Side-chain swaps in a minibinder against a PTS EIIB type-3 domain-containing protein

The target is a PTS EIIB type-3 domain-containing protein from Bacillota.

Target sequence: MYRVAIICSFSISAKNICHVLQEEIEKKQLNIEVEAFHTEDCSKVIGNYDLVLLMPQIRYNFKNISKLLKPIETKVITNEQINHINDLLDVIIESKEQCKK

Starting binder sequence: LIYLIKYLFELIDEIMYIIFKKIDDKLDKYLKKEFKKLKKLLGSEESEEELEKKVAKAKIKIYSKLEKIAEYIKKKIFIIIIKIYNN

All structures and binding effects here are computed and await experimental confirmation.

The first variant, I60M+S64N+E71K, alters the binder's second helix. Ile60 packs against target Cys42, Asn64, Ile65 and Leu68, Ser64 against target Glu40, and Glu71 against target Phe10. The swaps leave the predicted hold looser than that of the parent sequence, here the starting design. No reliable pose emerges, so contacts cannot explain the decline.

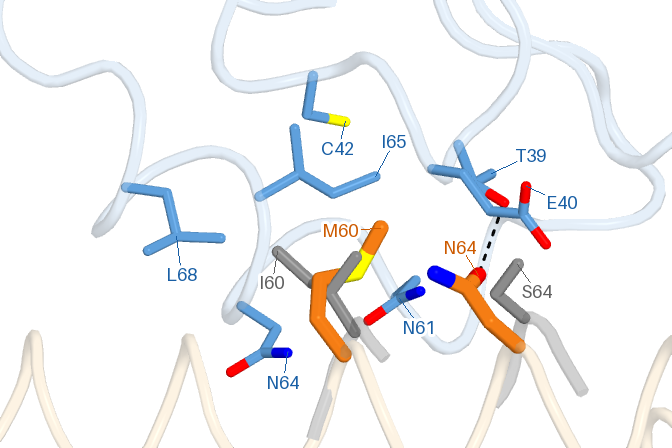
I60M and S64N near target Glu40, Cys42, Ile65 and Leu68, with old side chains gray, new ones orange and target residues blue. Throughout, dashed lines are the polar contacts of just the one model drawn; a bond that most other predictions lack is treated as absent in the text.

In E10D+D28E+K59Q, only Lys59 starts with a steady contact, hydrogen bonding to target Asn64. The modeled complex suggests that the swaps tighten binding, and this variant becomes the parent sequence. Glu28 forms salt bridges with target Lys63 and Lys67, and binder Asp24 engages target Lys63 and Asn64. Gln59 only packs against that asparagine, while Asp10 makes no lasting contact. Glutamate's extra methylene probably brings its charge within reach of the lysines.

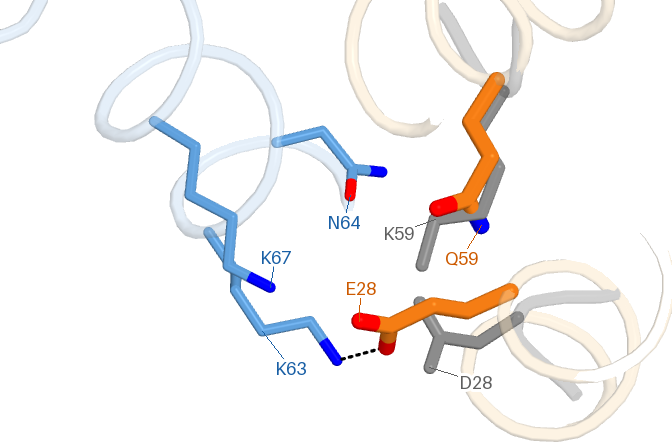
K59Q and D28E with target Lys63, Asn64 and Lys67.

K21T+K61M+Y72K replaces binder residues that have no steady target contact. The predicted effect on binding is positive, and all three swaps are carried forward. Met61 packs against target Glu40, Thr21 grazes target Tyr60, and Lys72 stays clear. Methionine's flexible, nonpolar chain may add useful packing, although its contribution is not isolated.

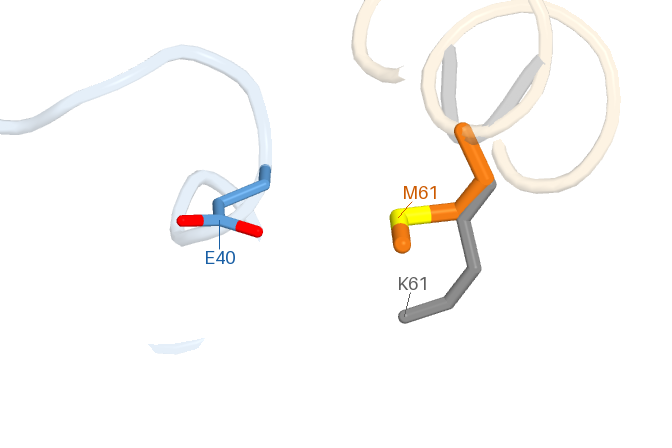
K61M with target Glu40.

Y17F+D24N+E28Q alters the first helix, where Tyr17 lies against target Arg59 and Tyr60, Asp24 binds target Lys63 and Asn64, and Glu28 pairs with target Lys63 and Lys67. One would expect this variant to bind more weakly than the parent sequence. Phe17 keeps its packing and Asn24 its hydrogen bond, but the salt bridges disappear, as does that of binder Asp25. Neutralizing both acids opposite the lysines is the likely cost.

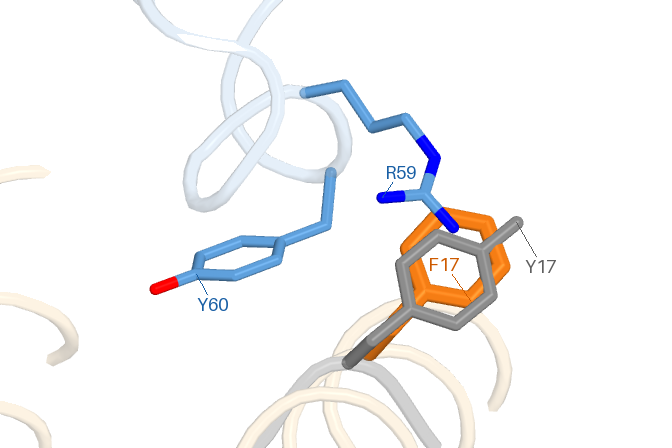
Y17F with target Arg59 and Tyr60.

Before F9Y+T21F+K53Y, binder Phe9 and Thr21 brush target Phe10 and Tyr60, respectively, while Lys53 rests on target Leu68 and hydrogen bonds to the target's Lys70 backbone. The swaps loosen the modeled hold. Phe21 packs against target Tyr60, but Tyr9 loses contact and Tyr53 retains only the packing. The added aromatic contact may not repay the lost hydrogen bond.

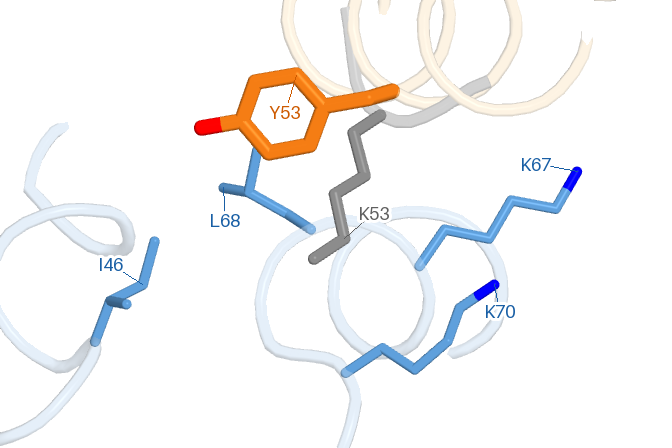
K53Y with target Lys67, Leu68 and Lys70.

In S64D+K68P+E71L, the outgoing Ser64 touches target Thr39 and Glu40, Lys68 touches target His38 and forms a salt bridge with Glu40, and Glu71 lies against target Phe10. The model suggests much looser binding. Asp64 gains hydrogen bonds, but Pro68 loses contact and Leu71 only skims target Ser11. Proline probably strains the helix, while a new acid beside target Glu40 may compound the loss of the salt bridge.

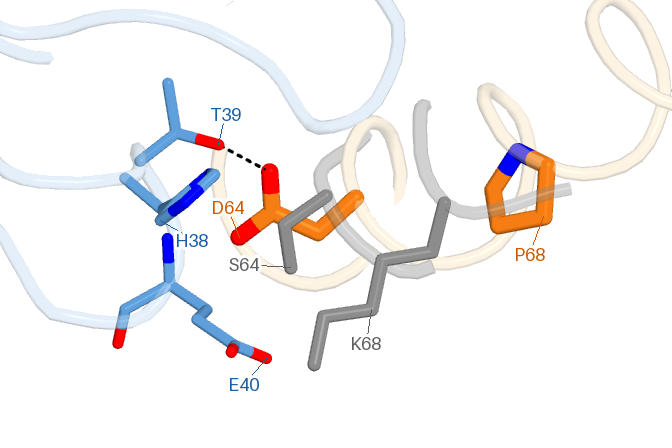
S64D and K68P with target His38, Thr39 and Glu40.

E28L+E67L+K68Q replaces the partners of target Lys63 and Lys67 (Glu28) and of target Glu40 (Lys68), along with Glu67, which hydrogen bonds to target Thr39 and Tyr60. The computed effect is strongly negative. Gln68 still hydrogen bonds to target Glu40, but Leu28 disengages and Leu67 makes only faint contact. Leucine cannot accept hydrogen bonds or pair with lysine, which probably makes it a poor match at both sites.

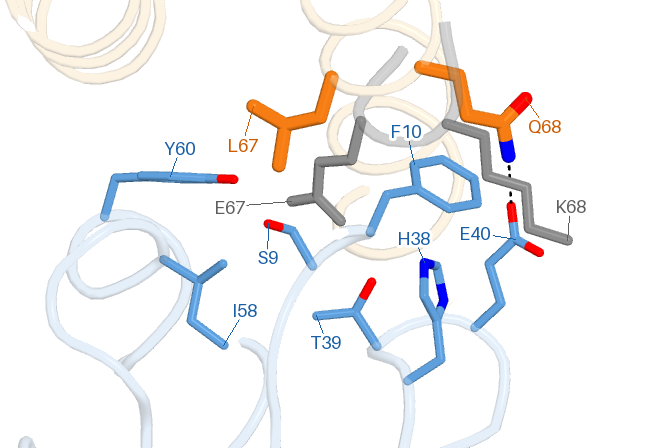
E67L and K68Q with target Thr39, Glu40 and Tyr60.

Of the residues replaced in K22S+S64A+L66F, only Ser64 steadily touches the target, at Thr39 and Glu40. This variant is expected to bind more tightly and becomes the parent sequence. Ala64 packs against target Glu40 and binder Thr21 settles onto target Tyr60, while Ser22 and Phe66 stay off the interface. Small, helix-favoring alanine may suit this close approach, though the other swaps could help indirectly.

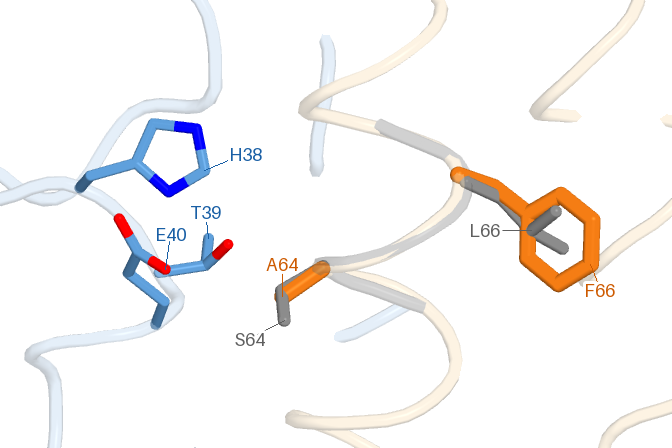
S64A and L66F near target His38, Thr39 and Glu40.

E49K+Q59E+E67Y replaces Glu49, which grazes target Lys70, Gln59, which lies against target Asn64, and Glu67, the partner of target Thr39 and Tyr60. The predicted hold is far looser. Lys49 loses contact and Glu59 gains a hydrogen bond, while Tyr67 packs against target Ser9 and Phe10 without either of glutamate's hydrogen bonds. A bulky ring seems a poor substitute for that carboxylate.

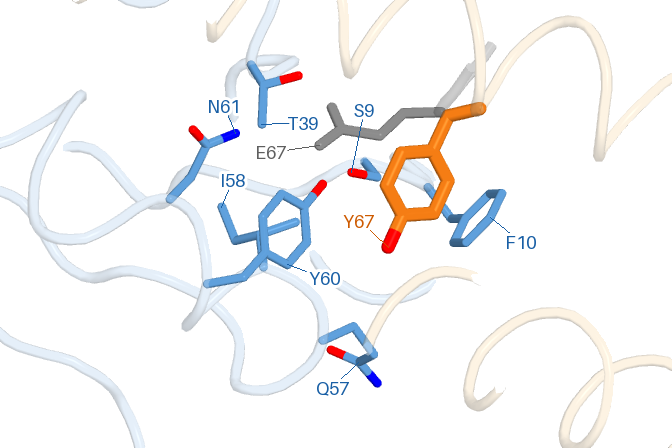
E67Y with target Ser9, Phe10, Thr39 and Tyr60.

Ahead of F20L+D24E+Q59K, binder Phe20 rests on target Tyr60, Asp24 binds target Lys63 and Asn64, and Gln59 touches the same asparagine. The modeled complex points to looser binding. Leu20 still packs and Lys59 regains its hydrogen bond, but Glu24 barely reaches target Asn64. Binder positions 24, 25 and 28 all lose their bridges to target Lys63, suggesting that placement matters as well as charge.

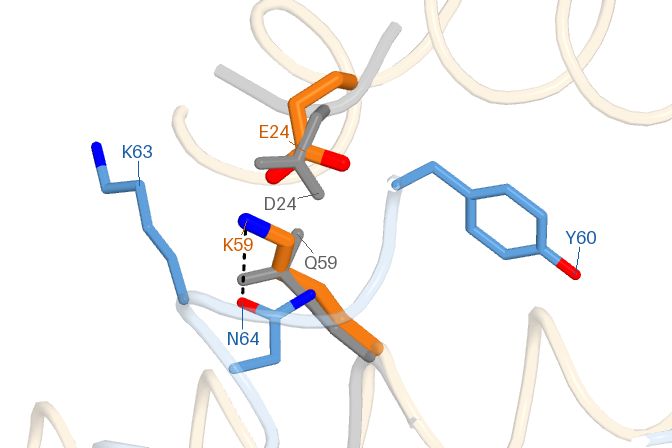
D24E and Q59K with target Tyr60, Lys63 and Asn64.

E28D+I60S+Y63M shortens the lysine-paired Glu28 and replaces Ile60, nestled against target Thr39, Asn64, Ile65 and Leu68, and Tyr63, which lies against target Tyr60 and Asn61. The predicted effect is sharply negative. No dependable pose is found, so any explanation is tentative, but small, polar serine would leave a largely nonpolar patch unfilled.

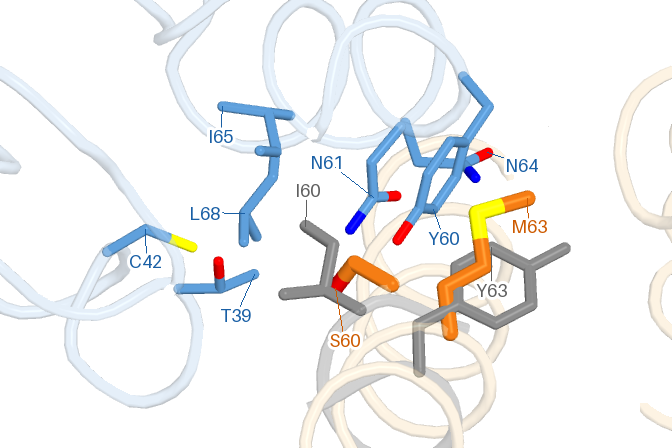
I60S and Y63M with target Tyr60, Asn61, Ile65 and Leu68.

In Y17P+K53E+K74Q, the original Tyr17 contacts target Arg59 and Tyr60, Lys53 target Leu68 and Lys70, and Lys74 target Phe10. One would expect much weaker binding than with the parent sequence. Pro17 touches target Gln57 and Tyr60, Glu53 only brushes target Lys67, and Gln74 loses contact. Proline may distort the first helix just as both lysines' contacts are removed.

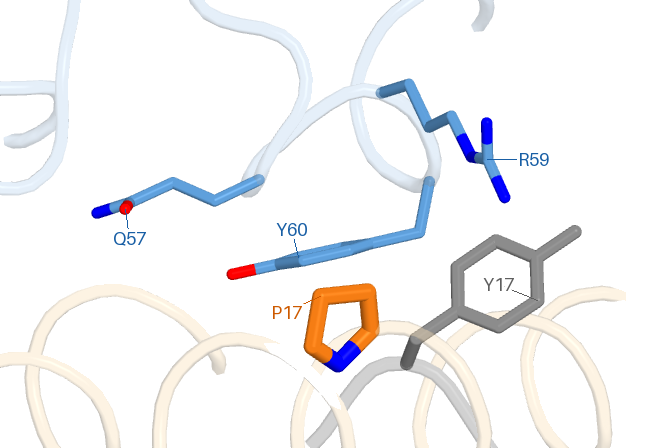
Y17P with target Gln57, Arg59 and Tyr60.

Q59S+K68M+K74L replaces the binder residues lying against target Asn64 (Gln59), His38 and Glu40 (Lys68), and Phe10 (Lys74). The swaps leave the computed hold much looser. Ser59 and Met68 keep only glancing contacts, and Leu74 has none that persist. Methionine approximates lysine's shape without its charge, so the missing salt bridge to target Glu40 is a plausible contributor.

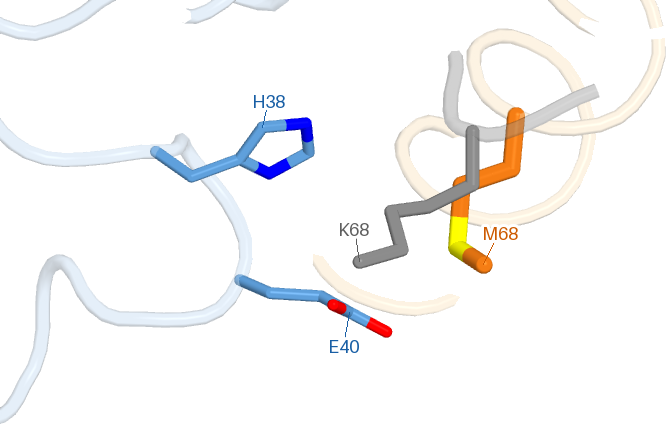
K68M with target His38 and Glu40.

Before E49K+A56G+E71L, binder Glu49 skims target Lys70, Ala56 packs against target Asn64, and Glu71 touches target Phe10 and hydrogen bonds to target Ser11. The model indicates looser binding. Leu71 keeps the packing without the hydrogen bonds, Gly56 scarcely touches, and Lys49 disengages. Lost polar bonding and glycine's low helix propensity may both contribute.

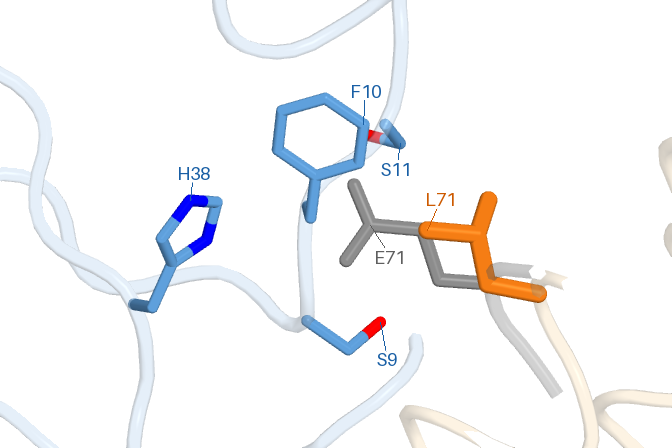
E71L with target Phe10 and Ser11.

Y17L+A56I+E67Q alters Tyr17, beside target Arg59 and Tyr60, Ala56, beside target Asn64, and Glu67, bonded to target Thr39 and Tyr60. The predicted effect is strongly negative. Leu17 keeps the same partners, Ile56 also reaches target Lys67 and Leu68, and Gln67 retains the hydrogen bond to target Tyr60 but not Thr39. An amide may not replace the carboxylate, and isoleucine could crowd the interface.

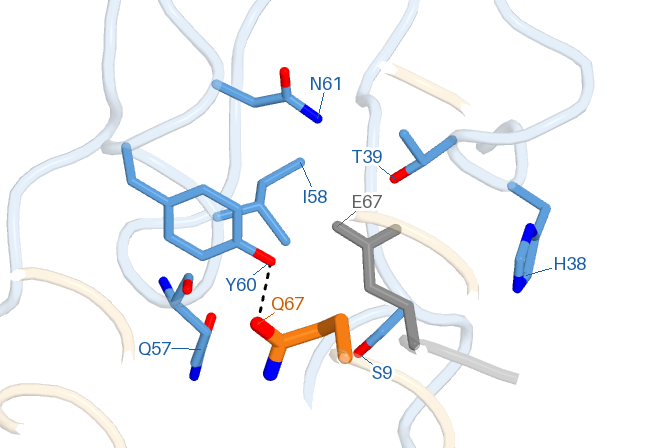
E67Q with target Ser9, Thr39, Ile58 and Tyr60.

In D24Q+E49Q+K75M, the departing Asp24 binds target Lys63 and Asn64, Glu49 grazes target Lys70, and Lys75 grazes target Phe10 and Ser11. This variant is expected to bind about as tightly as the parent sequence, which is retained. Gln24 keeps only the hydrogen bond, Gln49 changes little, and Met75 packs against target Phe10 and Ile12. Either that packing offsets the lost salt bridge, or the neighboring binder acids suffice.

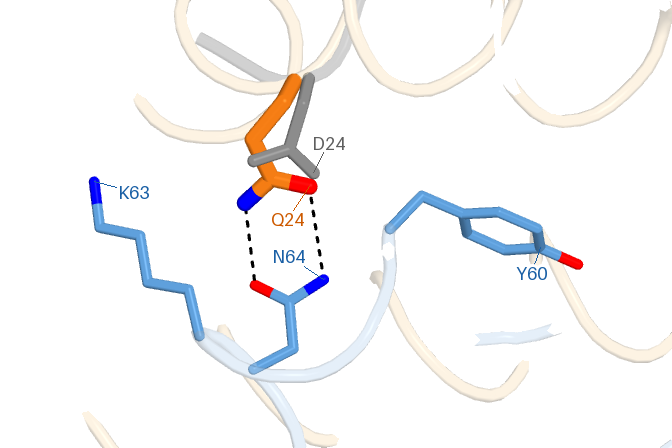
D24Q with target Tyr60, Lys63 and Asn64.

K57A+E67R+K74L replaces Lys57, against target Leu68, Glu67, bonded to target Thr39 and Tyr60, and Lys74, against target Phe10. The modeled hold becomes far looser. Ala57 barely reaches its partner, Leu74 loses contact, and Arg67 hydrogen bonds to target Ser9 instead. Arginine's donor group probably cannot stand in for glutamate's acceptors, and the shorter residues give up packing.

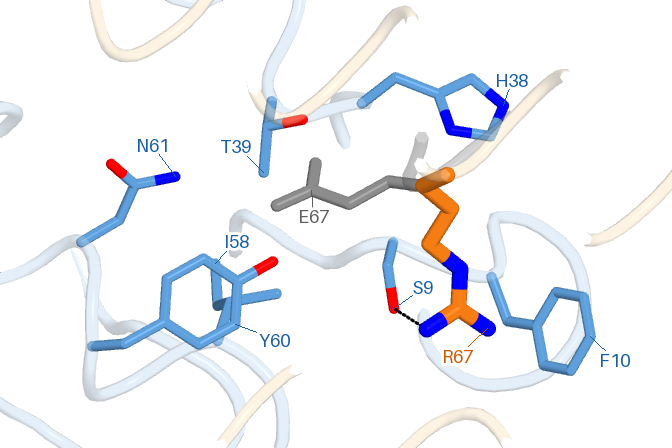
E67R with target Ser9, Thr39 and Tyr60.

The best design combines E10D+D28E+K59Q, K21T+K61M+Y72K and K22S+S64A+L66F. It has a confidently modeled interface and is predicted to bind far better than the starting design.

Final binder sequence: LIYLIKYLFDLIDEIMYIIFTSIDDKLEKYLKKEFKKLKKLLGSEESEEELEKKVAKAQIMIYAKFEKIAEKIKKKIFIIIIKIYNN

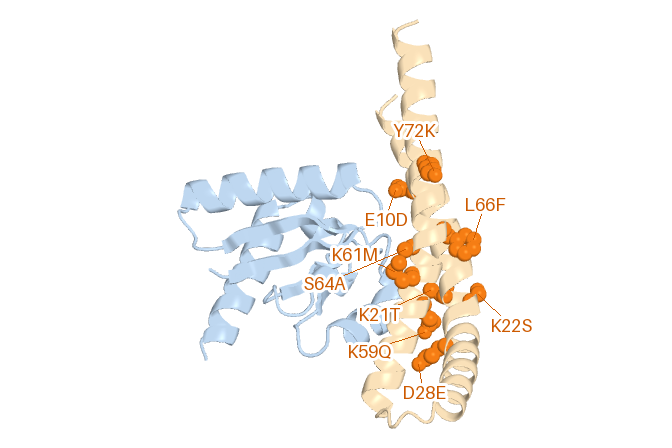
The whole final complex, with the target pale blue, the binder pale orange and side chains that differ from the start as orange spheres.

Because swaps were always grouped, preferences at single positions remain inferences. On the binder's second helix, the predictions favor branched, nonpolar Ile60 against target Ile65 and Leu68, Glu67 bonded to target Thr39 and Tyr60, and Lys68 paired with target Glu40. Every variant altering one of these fares worse. They also favor alanine at 56 and 64, methionine at 61, Glu71 beside target Ser11, and long lysines at 53, 57 and 74.

On the first helix, the models favor acids facing target Lys63 and Lys67, especially Glu28, with glutamine tolerated at 24 in one combination. Aromatic Tyr17 and Phe20, together with Tyr63 from the second helix, pack around target Tyr60. The predictions argue against proline or glycine within these helices, larger residues at 64, and trading salt bridges or hydrogen bonds for hydrophobic bulk at 28, 67, 68 or 71.